# A minibinder for ribosome maturation factor RimM

The target was ribosome maturation factor RimM from *Methylobacillus flagellatus*.

Target sequence: MQIVSELVIMGRIVAPYGVYGWVKVQPATEYVDSLFDYGRWMLGRGDPKQPEQWQSCEVEKAKVHNDLLLVKLQGIDDRDQAFSCKGMYVAVYRDELPEPEEGEYYWSDLIGLQVRNQQEVDFGQVVDVFATGANDVLVVKGDRERLVPFIGQVVLEVDTDGKTMLVDWDPEF

Starting binder sequence: HLSKEEKALIEELREIAKKIDGLSIEEQRKNLAIMRDDLWTLQKQGVDSEEYREMRRKFAEAMEKYRERRRQ

This is the structural model for those sequences.
Amino acid sequence: MQIVSELVIMGRIVAPYGVYGWVKVQPATEYVDSLFDYGRWMLGRGDPKQPEQWQSCEVEKAKVHNDLLLVKLQGIDDRDQAFSCKGMYVAVYRDELPEPEEGEYYWSDLIGLQVRNQQEVDFGQVVDVFATGANDVLVVKGDRERLVPFIGQVVLEVDTDGKTMLVDWDPEF
Amino acid sequence: HLSKEEKALIEELREIAKKIDGLSIEEQRKNLAIMRDDLWTLQKQGVDSEEYREMRRKFAEAMEKYRERRRQ
């Protein structure tokens, strides 16, 4: 793991809209309303693990349309330009987000934590987090990749300052 | 022998195992998490049947295919 800018994925550009450069953005589930609060987005393709490939882009206008956002980005002025943005993720820096409530964590704050169970088995580091509808799931990579549910029965302690996490979890999963 | 609830978990595991190779990477992750939860539940209940061991093997295979796909 390397130290990178703490970008938080908030959505993805899924299609052009119209012929004057607008795009359709599918917001990540928990950020549907909050993307409107940011006048400048970071855009990047594919895997968000390479933040140096992300570009800053100013948001000129945005509005909700059905379950998507319609967005006009500075410098994207026709359908061909809008189409070239298809598949890009939309992100903001972590320090632009409000502080989480107690007991809550942004996914970016969990990345990089060293995970150990109560028997001192080292599962490796959290490298990704995703949602399933029921709970968030930690992707923990050590000698192999494990999917660890981020729920109170399993995750016993989180120490973001010490960069450690204690879990009650079977190493064979 | 398996309870009614335990048989239902095994059936869900079988259904996921049939479809998982054809899913997108994101759908695979979600379905693998479901399989893991079902297996964890069965394990906590002390289930150690041939059906459980078969599903454990299918989960391990699916997980490995998913890991390889992630590397591409």

All structures and outcomes described here were computed predictions, and none was measured in a laboratory.

## Design 1: Arg29Phe

The binder was changed by Arg29Phe, in helix 2, where the arginine had formed a salt bridge with target Asp128 and rested against target Phe130. What followed for predicted binding was impairment, and the starting binder remained the parent sequence.

The variant could not be placed reliably on the target. Phenylalanine offers a ring to an aromatic neighbour but no charge to a carboxylate, so loss of the salt bridge was the likely cost.

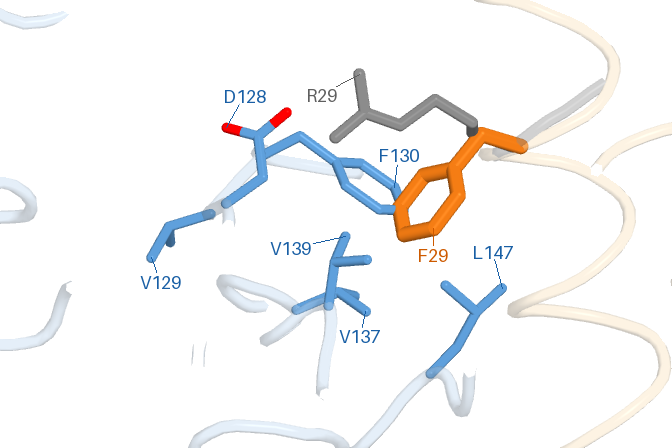
Arg29Phe laid onto the parent's pose, with the old side chain in gray, the new one in orange and target residues, including Asp128 and Phe130, in blue. Each close-up shows one of several predicted models, with close polar atoms joined by dashes; the text goes by what most predictions agree on, which may be fewer bonds.

## Design 2: Arg36Glu, Tyr66Phe and Arg70Lys

Binder Arg36 had hydrogen-bonded to the backbone of target Leu147 and lain against Leu147, Pro149, Trp169 and Phe173. In helix 3, Tyr66 had grazed target Glu145, with which binder Arg70 formed a salt bridge. Upon replacement by glutamate, phenylalanine and lysine, respectively, the complex was predicted to form about as readily, and the parent sequence was kept.

Lys70 preserved the salt bridge. Glu36 lost the backbone hydrogen bond but still met target Leu147, Trp169 and Phe173, while binder Ala33 gained contact with target Val137. The arginine at position 36 thus appeared dispensable.

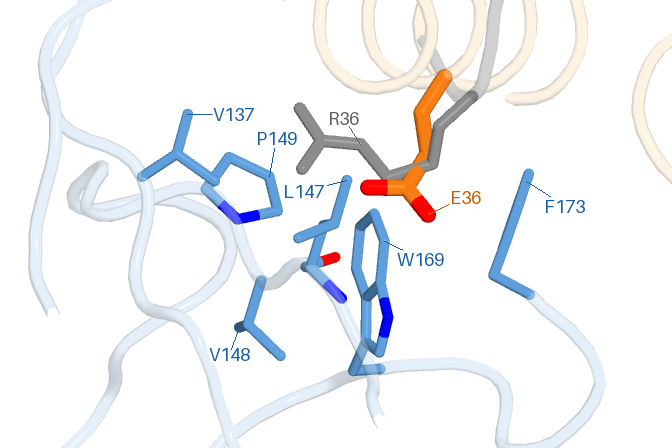
Arg36Glu beside target Leu147, Pro149, Trp169 and Phe173.

## Design 3: Leu13Met, Trp40Tyr and Phe59Tyr

Binder Trp40 had touched target Val154, Trp169 and Phe173, and binder Phe59 had also met Phe173. Leu13, in helix 1, had no consistent partner on the target. Bearing Leu13Met, Trp40Tyr and Phe59Tyr, the binder was predicted to bind more strongly, and it became the parent sequence.

Tyr40 kept target Val154 and Trp169 but released Phe173, which binder Tyr59 still touched. Met13 remained outside the interface. Rings with polar hydroxyl groups may have suited a hydrophobic patch bordered by acidic residues, but the contacts did not explain the gain, and no single replacement could be credited.

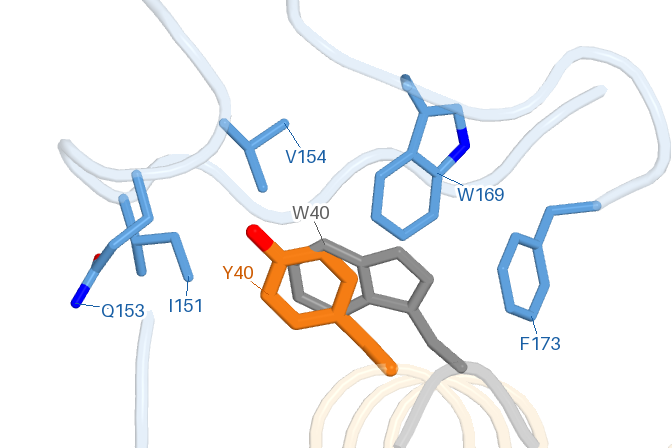
Trp40Tyr beside target Gln153, Val154, Trp169 and Phe173.

## Design 4: Leu32Tyr and Ala33Gly

These replacements altered neighbours in helix 2, where Leu32 had brushed target Leu147 and Ala33 had sat against target Phe130. The computed verdict was a severely impaired binder, and neither was retained.

No dependable binding geometry emerged. Glycine removes alanine's methyl group and tends to loosen a helix, while tyrosine adds bulk. Either change could have disturbed the fit.

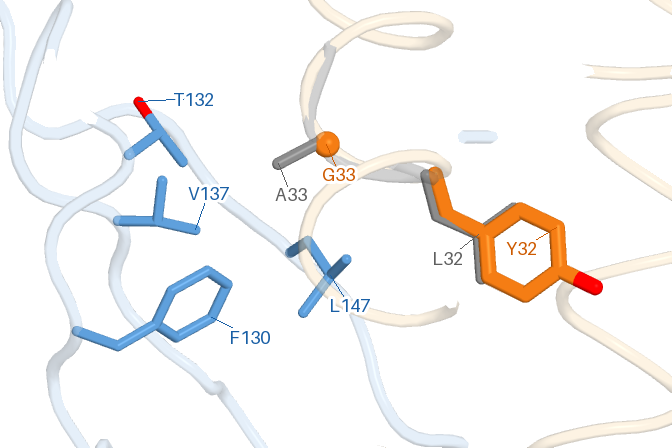
Leu32Tyr and Ala33Gly laid onto the parent's pose, near target Phe130, Val137 and Leu147.

## Design 5: Gln43Val and Tyr66Arg

The binder was changed by Gln43Val and Tyr66Arg. The glutamine had lightly contacted target Asp170 and Phe173, and the tyrosine had hydrogen-bonded to target Glu145. A large impairment of predicted binding followed, and the parent sequence stood.

The modelled complex was too uncertain for contacts to be assigned. Valine has a nonpolar side chain and favors helices less than glutamine, and Arg66 would have crowded more positive charge beside binder Arg67 and Arg70. These possible costs could not be separated.

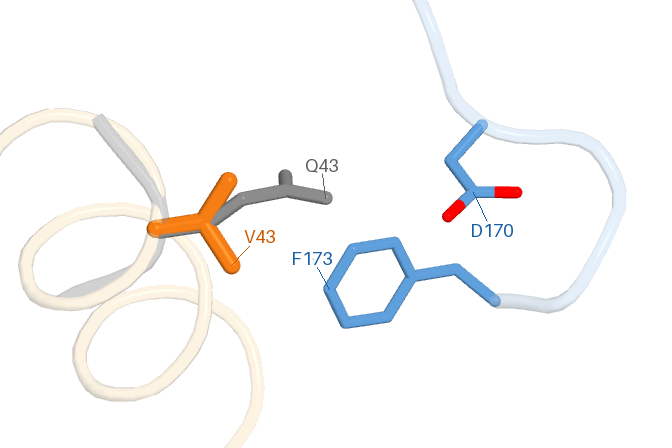
Gln43Val laid onto the parent's pose, near target Asp170 and Phe173.

## Design 6: Arg29Ala, Tyr40Arg and Met63Val

Binder Arg29 had engaged target Asp128 and Phe130, Tyr40 had covered target Val154 and Trp169, and Met63 had leaned on target Leu147. Upon replacement by alanine, arginine and valine, respectively, the complex was predicted to form far less readily. The design was discarded.

The binder found no well-defined position. It had given up a charged partner, exchanged an aromatic ring for a cation and shortened a hydrophobic side chain, plausibly weakening several parts of the interface at once.

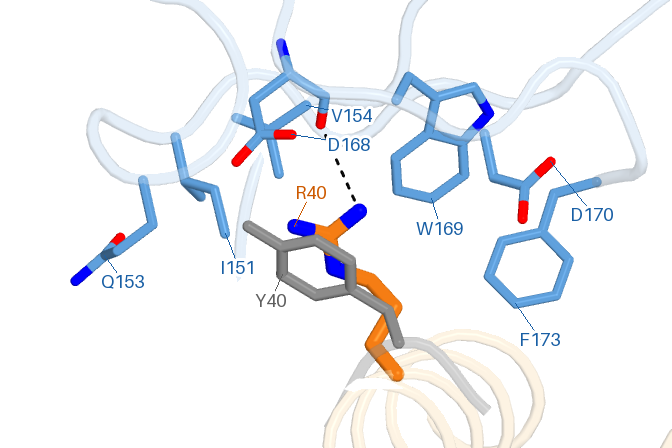
Tyr40Arg among target Val154, Asp168, Trp169 and Phe173.

## Design 7: Arg56Glu and Met63His

In helix 3, Arg56 had formed a salt bridge with target Asp170 and lain against target Phe173, while Met63 had touched target Leu147. Bearing Arg56Glu and Met63His, the binder was expected to bind much less strongly, and the parent sequence was unchanged.

No trustworthy arrangement was obtained. Glu56 would have faced an acidic stretch of the target with a like charge, and His63 would have offered a polar ring to a leucine. Both mismatches may have contributed.

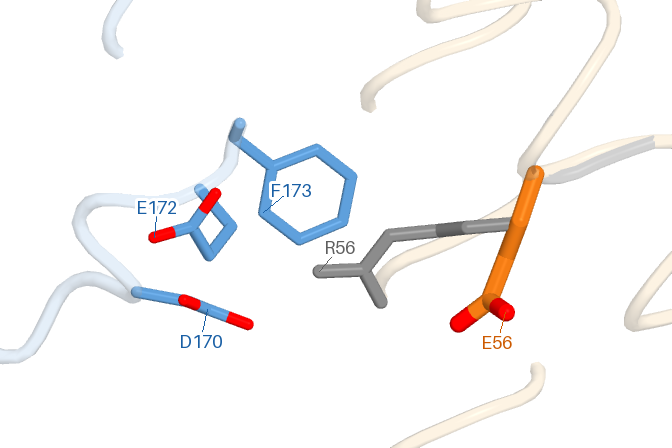
Arg56Glu laid onto the parent's pose, near target Asp170, Glu172 and Phe173.

## Design 8: Leu32Tyr

Leu32Tyr was now made alone, at a binder position only marginally in contact with target Leu147. The predicted verdict was an impaired binder, and the leucine stayed.

Tyr32 likewise only grazed that residue. Binder Arg29 gained contact with target Leu147, as did binder Ala33 with target Val137, so the contacts did not account for the decline. The loss was milder than in design 4, suggesting that Ala33Gly had done additional harm there.

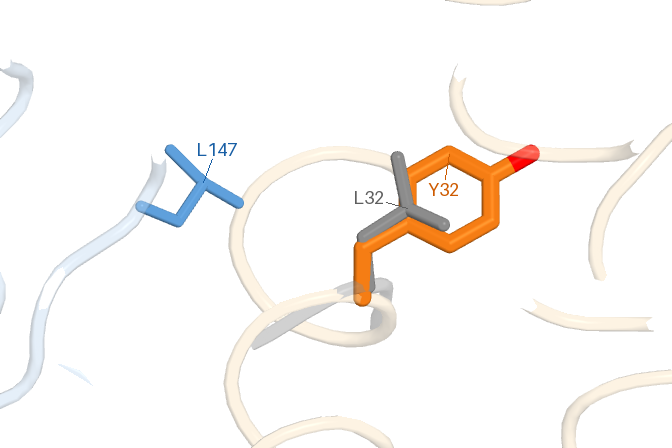
Leu32Tyr beside target Leu147.

## Design 9: Arg29Leu, Ala33Ile and Arg67Asn

The binder was changed by Arg29Leu, Ala33Ile and Arg67Asn. Arg29 and Ala33 had both met target Phe130, with Arg29 also pairing with target Asp128. Arg67 had lain along target Glu145 and the like-charged Arg144, hydrogen-bonding to the Glu145 backbone. What followed was a steep fall in predicted binding, and nothing was carried forward.

The binding mode was unresolved. As in designs 1 and 6, target Asp128 had been deprived of its cationic partner, and the branched Ile33 may also have been too bulky for its site.

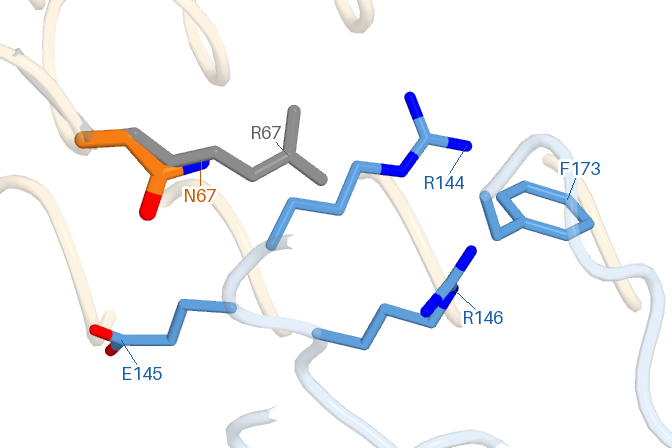
Arg67Asn laid onto the parent's pose, near target Arg144, Glu145 and Phe173.

## Design 10: Met63His and Arg67Glu

Binder Met63 had rested on target Leu147, and Arg67 had contacted target Arg144 and Glu145. Upon Met63His and Arg67Glu, the modelled complex formed less readily, so the parent sequence was retained.

His63 left target Leu147 and only skimmed Arg144 and Glu145. Glu67 lacked the arginine's backbone hydrogen bond and sat against the like charge of target Glu145. Binder Tyr59 also lost target Phe173, and binder Tyr66 lost its hydrogen bond, suggesting that helix 3 was less well seated.

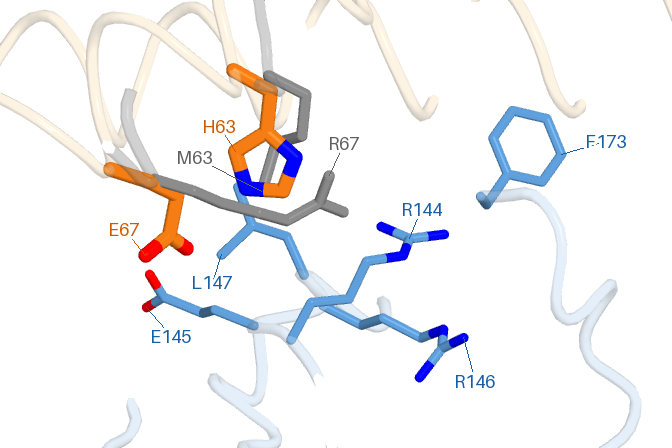
Met63His and Arg67Glu beside target Arg144, Glu145 and Leu147.

## Design 11: Lys30Arg, Ala33Met and Arg67Ala

Binder Lys30 and Ala33 had both contacted target Phe130, while Arg67 had lain against target Arg144 and Glu145. Bearing arginine, methionine and alanine at these respective positions, the binder was predicted to bind less strongly and was set aside.

Its placement on the target was uncertain. Crowding by a larger residue at position 33 would have been consistent with design 9, although the other replacements could not be excluded as causes.

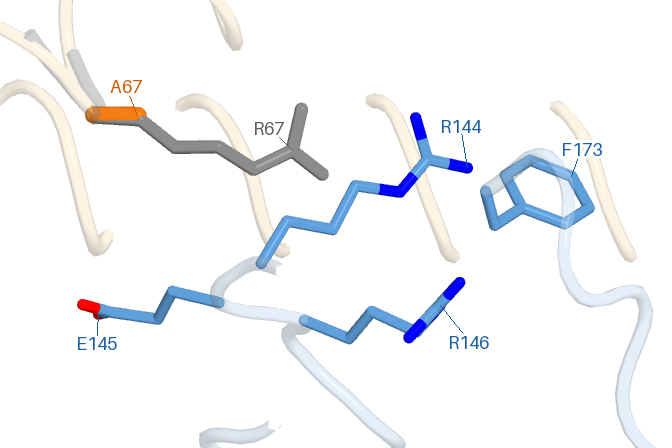
Arg67Ala laid onto the parent's pose, near target Arg144, Glu145 and Phe173.

## Design 12: Arg36Gly

Arg36Gly removed the binder side chain that had hydrogen-bonded to the backbone of target Leu147 and touched Leu147, Pro149, Trp169 and Phe173. The computed verdict was a greatly improved binder, which became the parent sequence.

Gly36 itself scarcely reached target Trp169. However, binder Ala33 now met target Val137, and binder Tyr40 formed hydrogen bonds to target Asp168 and the Gln153 backbone. The arginine, despite its contacts, had probably kept helix 2 from settling against the target. The intermediate-sized glutamate of design 2 had brought no net gain, but it came with other replacements and before Tyr40 was present.

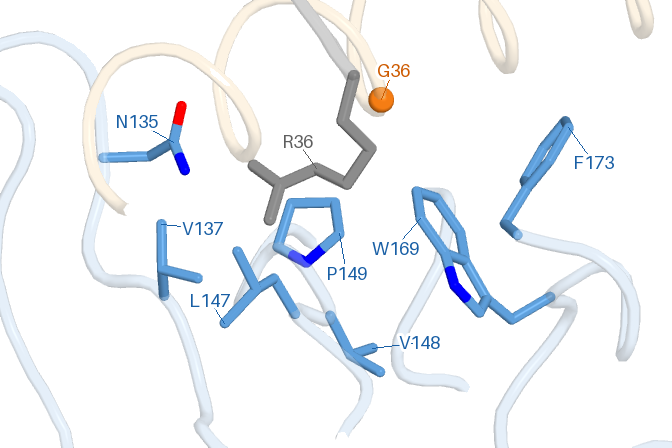
Arg36Gly beside target Val137, Leu147, Pro149, Trp169 and Phe173.

## Design 13: Lys30Ile and Lys44Tyr

The binder was changed by Lys30Ile and Lys44Tyr. In the new parent sequence, Lys30 had lain against target Phe130 and Lys44 had formed a salt bridge with target Asp168. Impairment of predicted binding followed, and both lysines were kept.

Ile30 retained target Phe130 and added Thr132, whereas Tyr44 made no lasting contact. The lost salt bridge probably outweighed the extra packing, although the replacements were not tested separately.

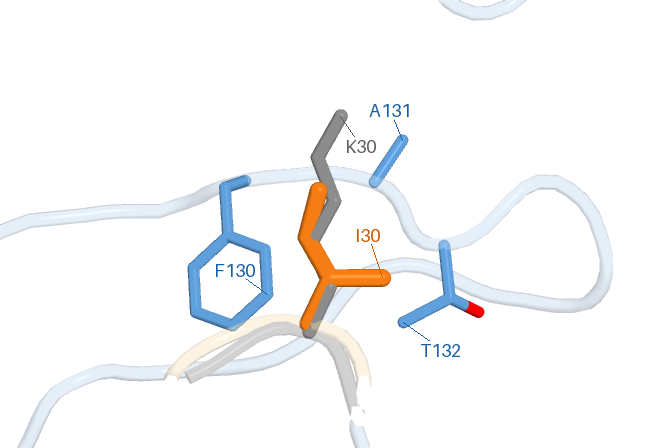
Lys30Ile beside target Phe130, Ala131 and Thr132.

## Design 14: Leu32Ile and Arg67Glu

Binder Leu32 had just reached target Leu147. Arg67 had rested against target Arg144 and hydrogen-bonded to the backbones of target Glu145 and Phe173. Upon Leu32Ile and Arg67Glu, the complex was expected to form about as readily, leaving the parent sequence in place.

Ile32 made fuller contact with target Leu147, and binder Asp37 met target Pro149. Glu67 bonded to the backbone of target Glu145 despite their like charges, while binder Tyr66 lost its hydrogen bond to that residue. Gains and losses may have cancelled. The tolerance of Glu67 also cast suspicion on Met63His in design 10, though the parent sequences differed.

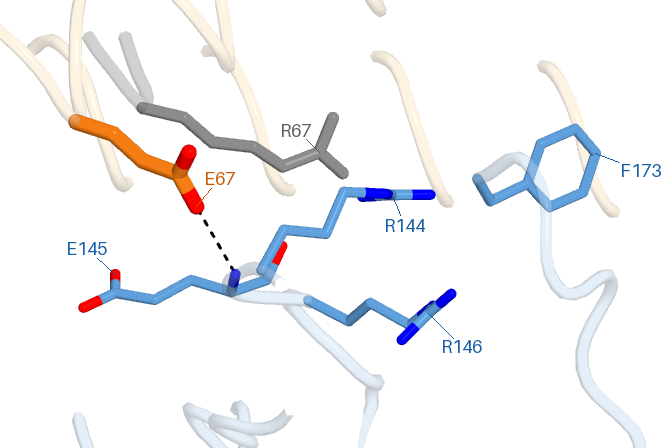
Arg67Glu beside target Arg144, Glu145 and Phe173.

## Design 15: Glu11Arg and Asp37Thr

Binder Glu11, in helix 1, had made no persistent target contact, and Asp37 had only brushed target Asn135, Pro149, Ile151 and Trp169. Bearing Glu11Arg and Asp37Thr, the binder was predicted to bind more strongly, and both replacements were adopted.

Arg11 stayed clear of the target, and Thr37 lightly touched target Pro149 and Trp169, so direct contacts offered little explanation. Removing a carboxylate from a largely nonpolar neighbourhood may have helped, as may a more positive overall charge opposite an acidic site.

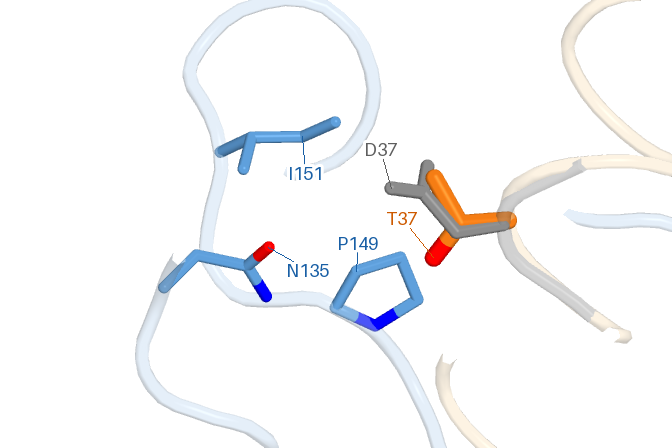
Asp37Thr beside target Asn135, Pro149 and Ile151.

## The resulting binder

Design 15 was the best overall, with far better predicted binding than the starting sequence and a confidently modelled interface. It carried Glu11Arg, Leu13Met, Arg36Gly, Asp37Thr, Trp40Tyr and Phe59Tyr.

Final sequence: HLSKEEKALIREMREIAKKIDGLSIEEQRKNLAIMGTDLYTLQKQGVDSEEYREMRRKYAEAMEKYRERRRQ

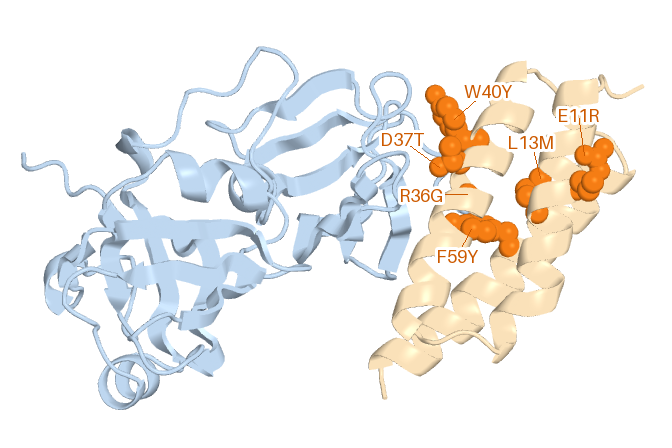
The final complex, with the target in pale blue, the binder in pale orange and the side chains that differ from the start as orange spheres.

## What the target wanted from a binder

The predictions favored a hydrophobic centre. Binder Leu39, Gln43, Arg56 and Tyr59 gathered around target Phe173, and binder Met63 covered target Leu147. Tyrosine suited binder position 40, laying its ring against target Val154 and Trp169 while hydrogen-bonding to Asp168 and the Gln153 backbone.

Around that centre they favored positive side chains opposite the target's carboxylates: binder Arg29 with Asp128, Lys44 with Asp168, Arg56 with Asp170 and Glu172, and arginine or lysine at position 70 with Glu145. Where helix 2 approached the target, they favored small residues, with alanine at position 33 and glycine at 36, the latter being the only gain traced to a single replacement.

The predictions argued directly against phenylalanine at binder position 29, tyrosine at 32 and arginine at 36. On the weaker evidence of combined replacements, they also discouraged other uncharged residues at 29, departures from alanine at 33, loss of positive charge at 44 or 56, shorter or polar residues at 63, and valine at 43 together with arginine at 66.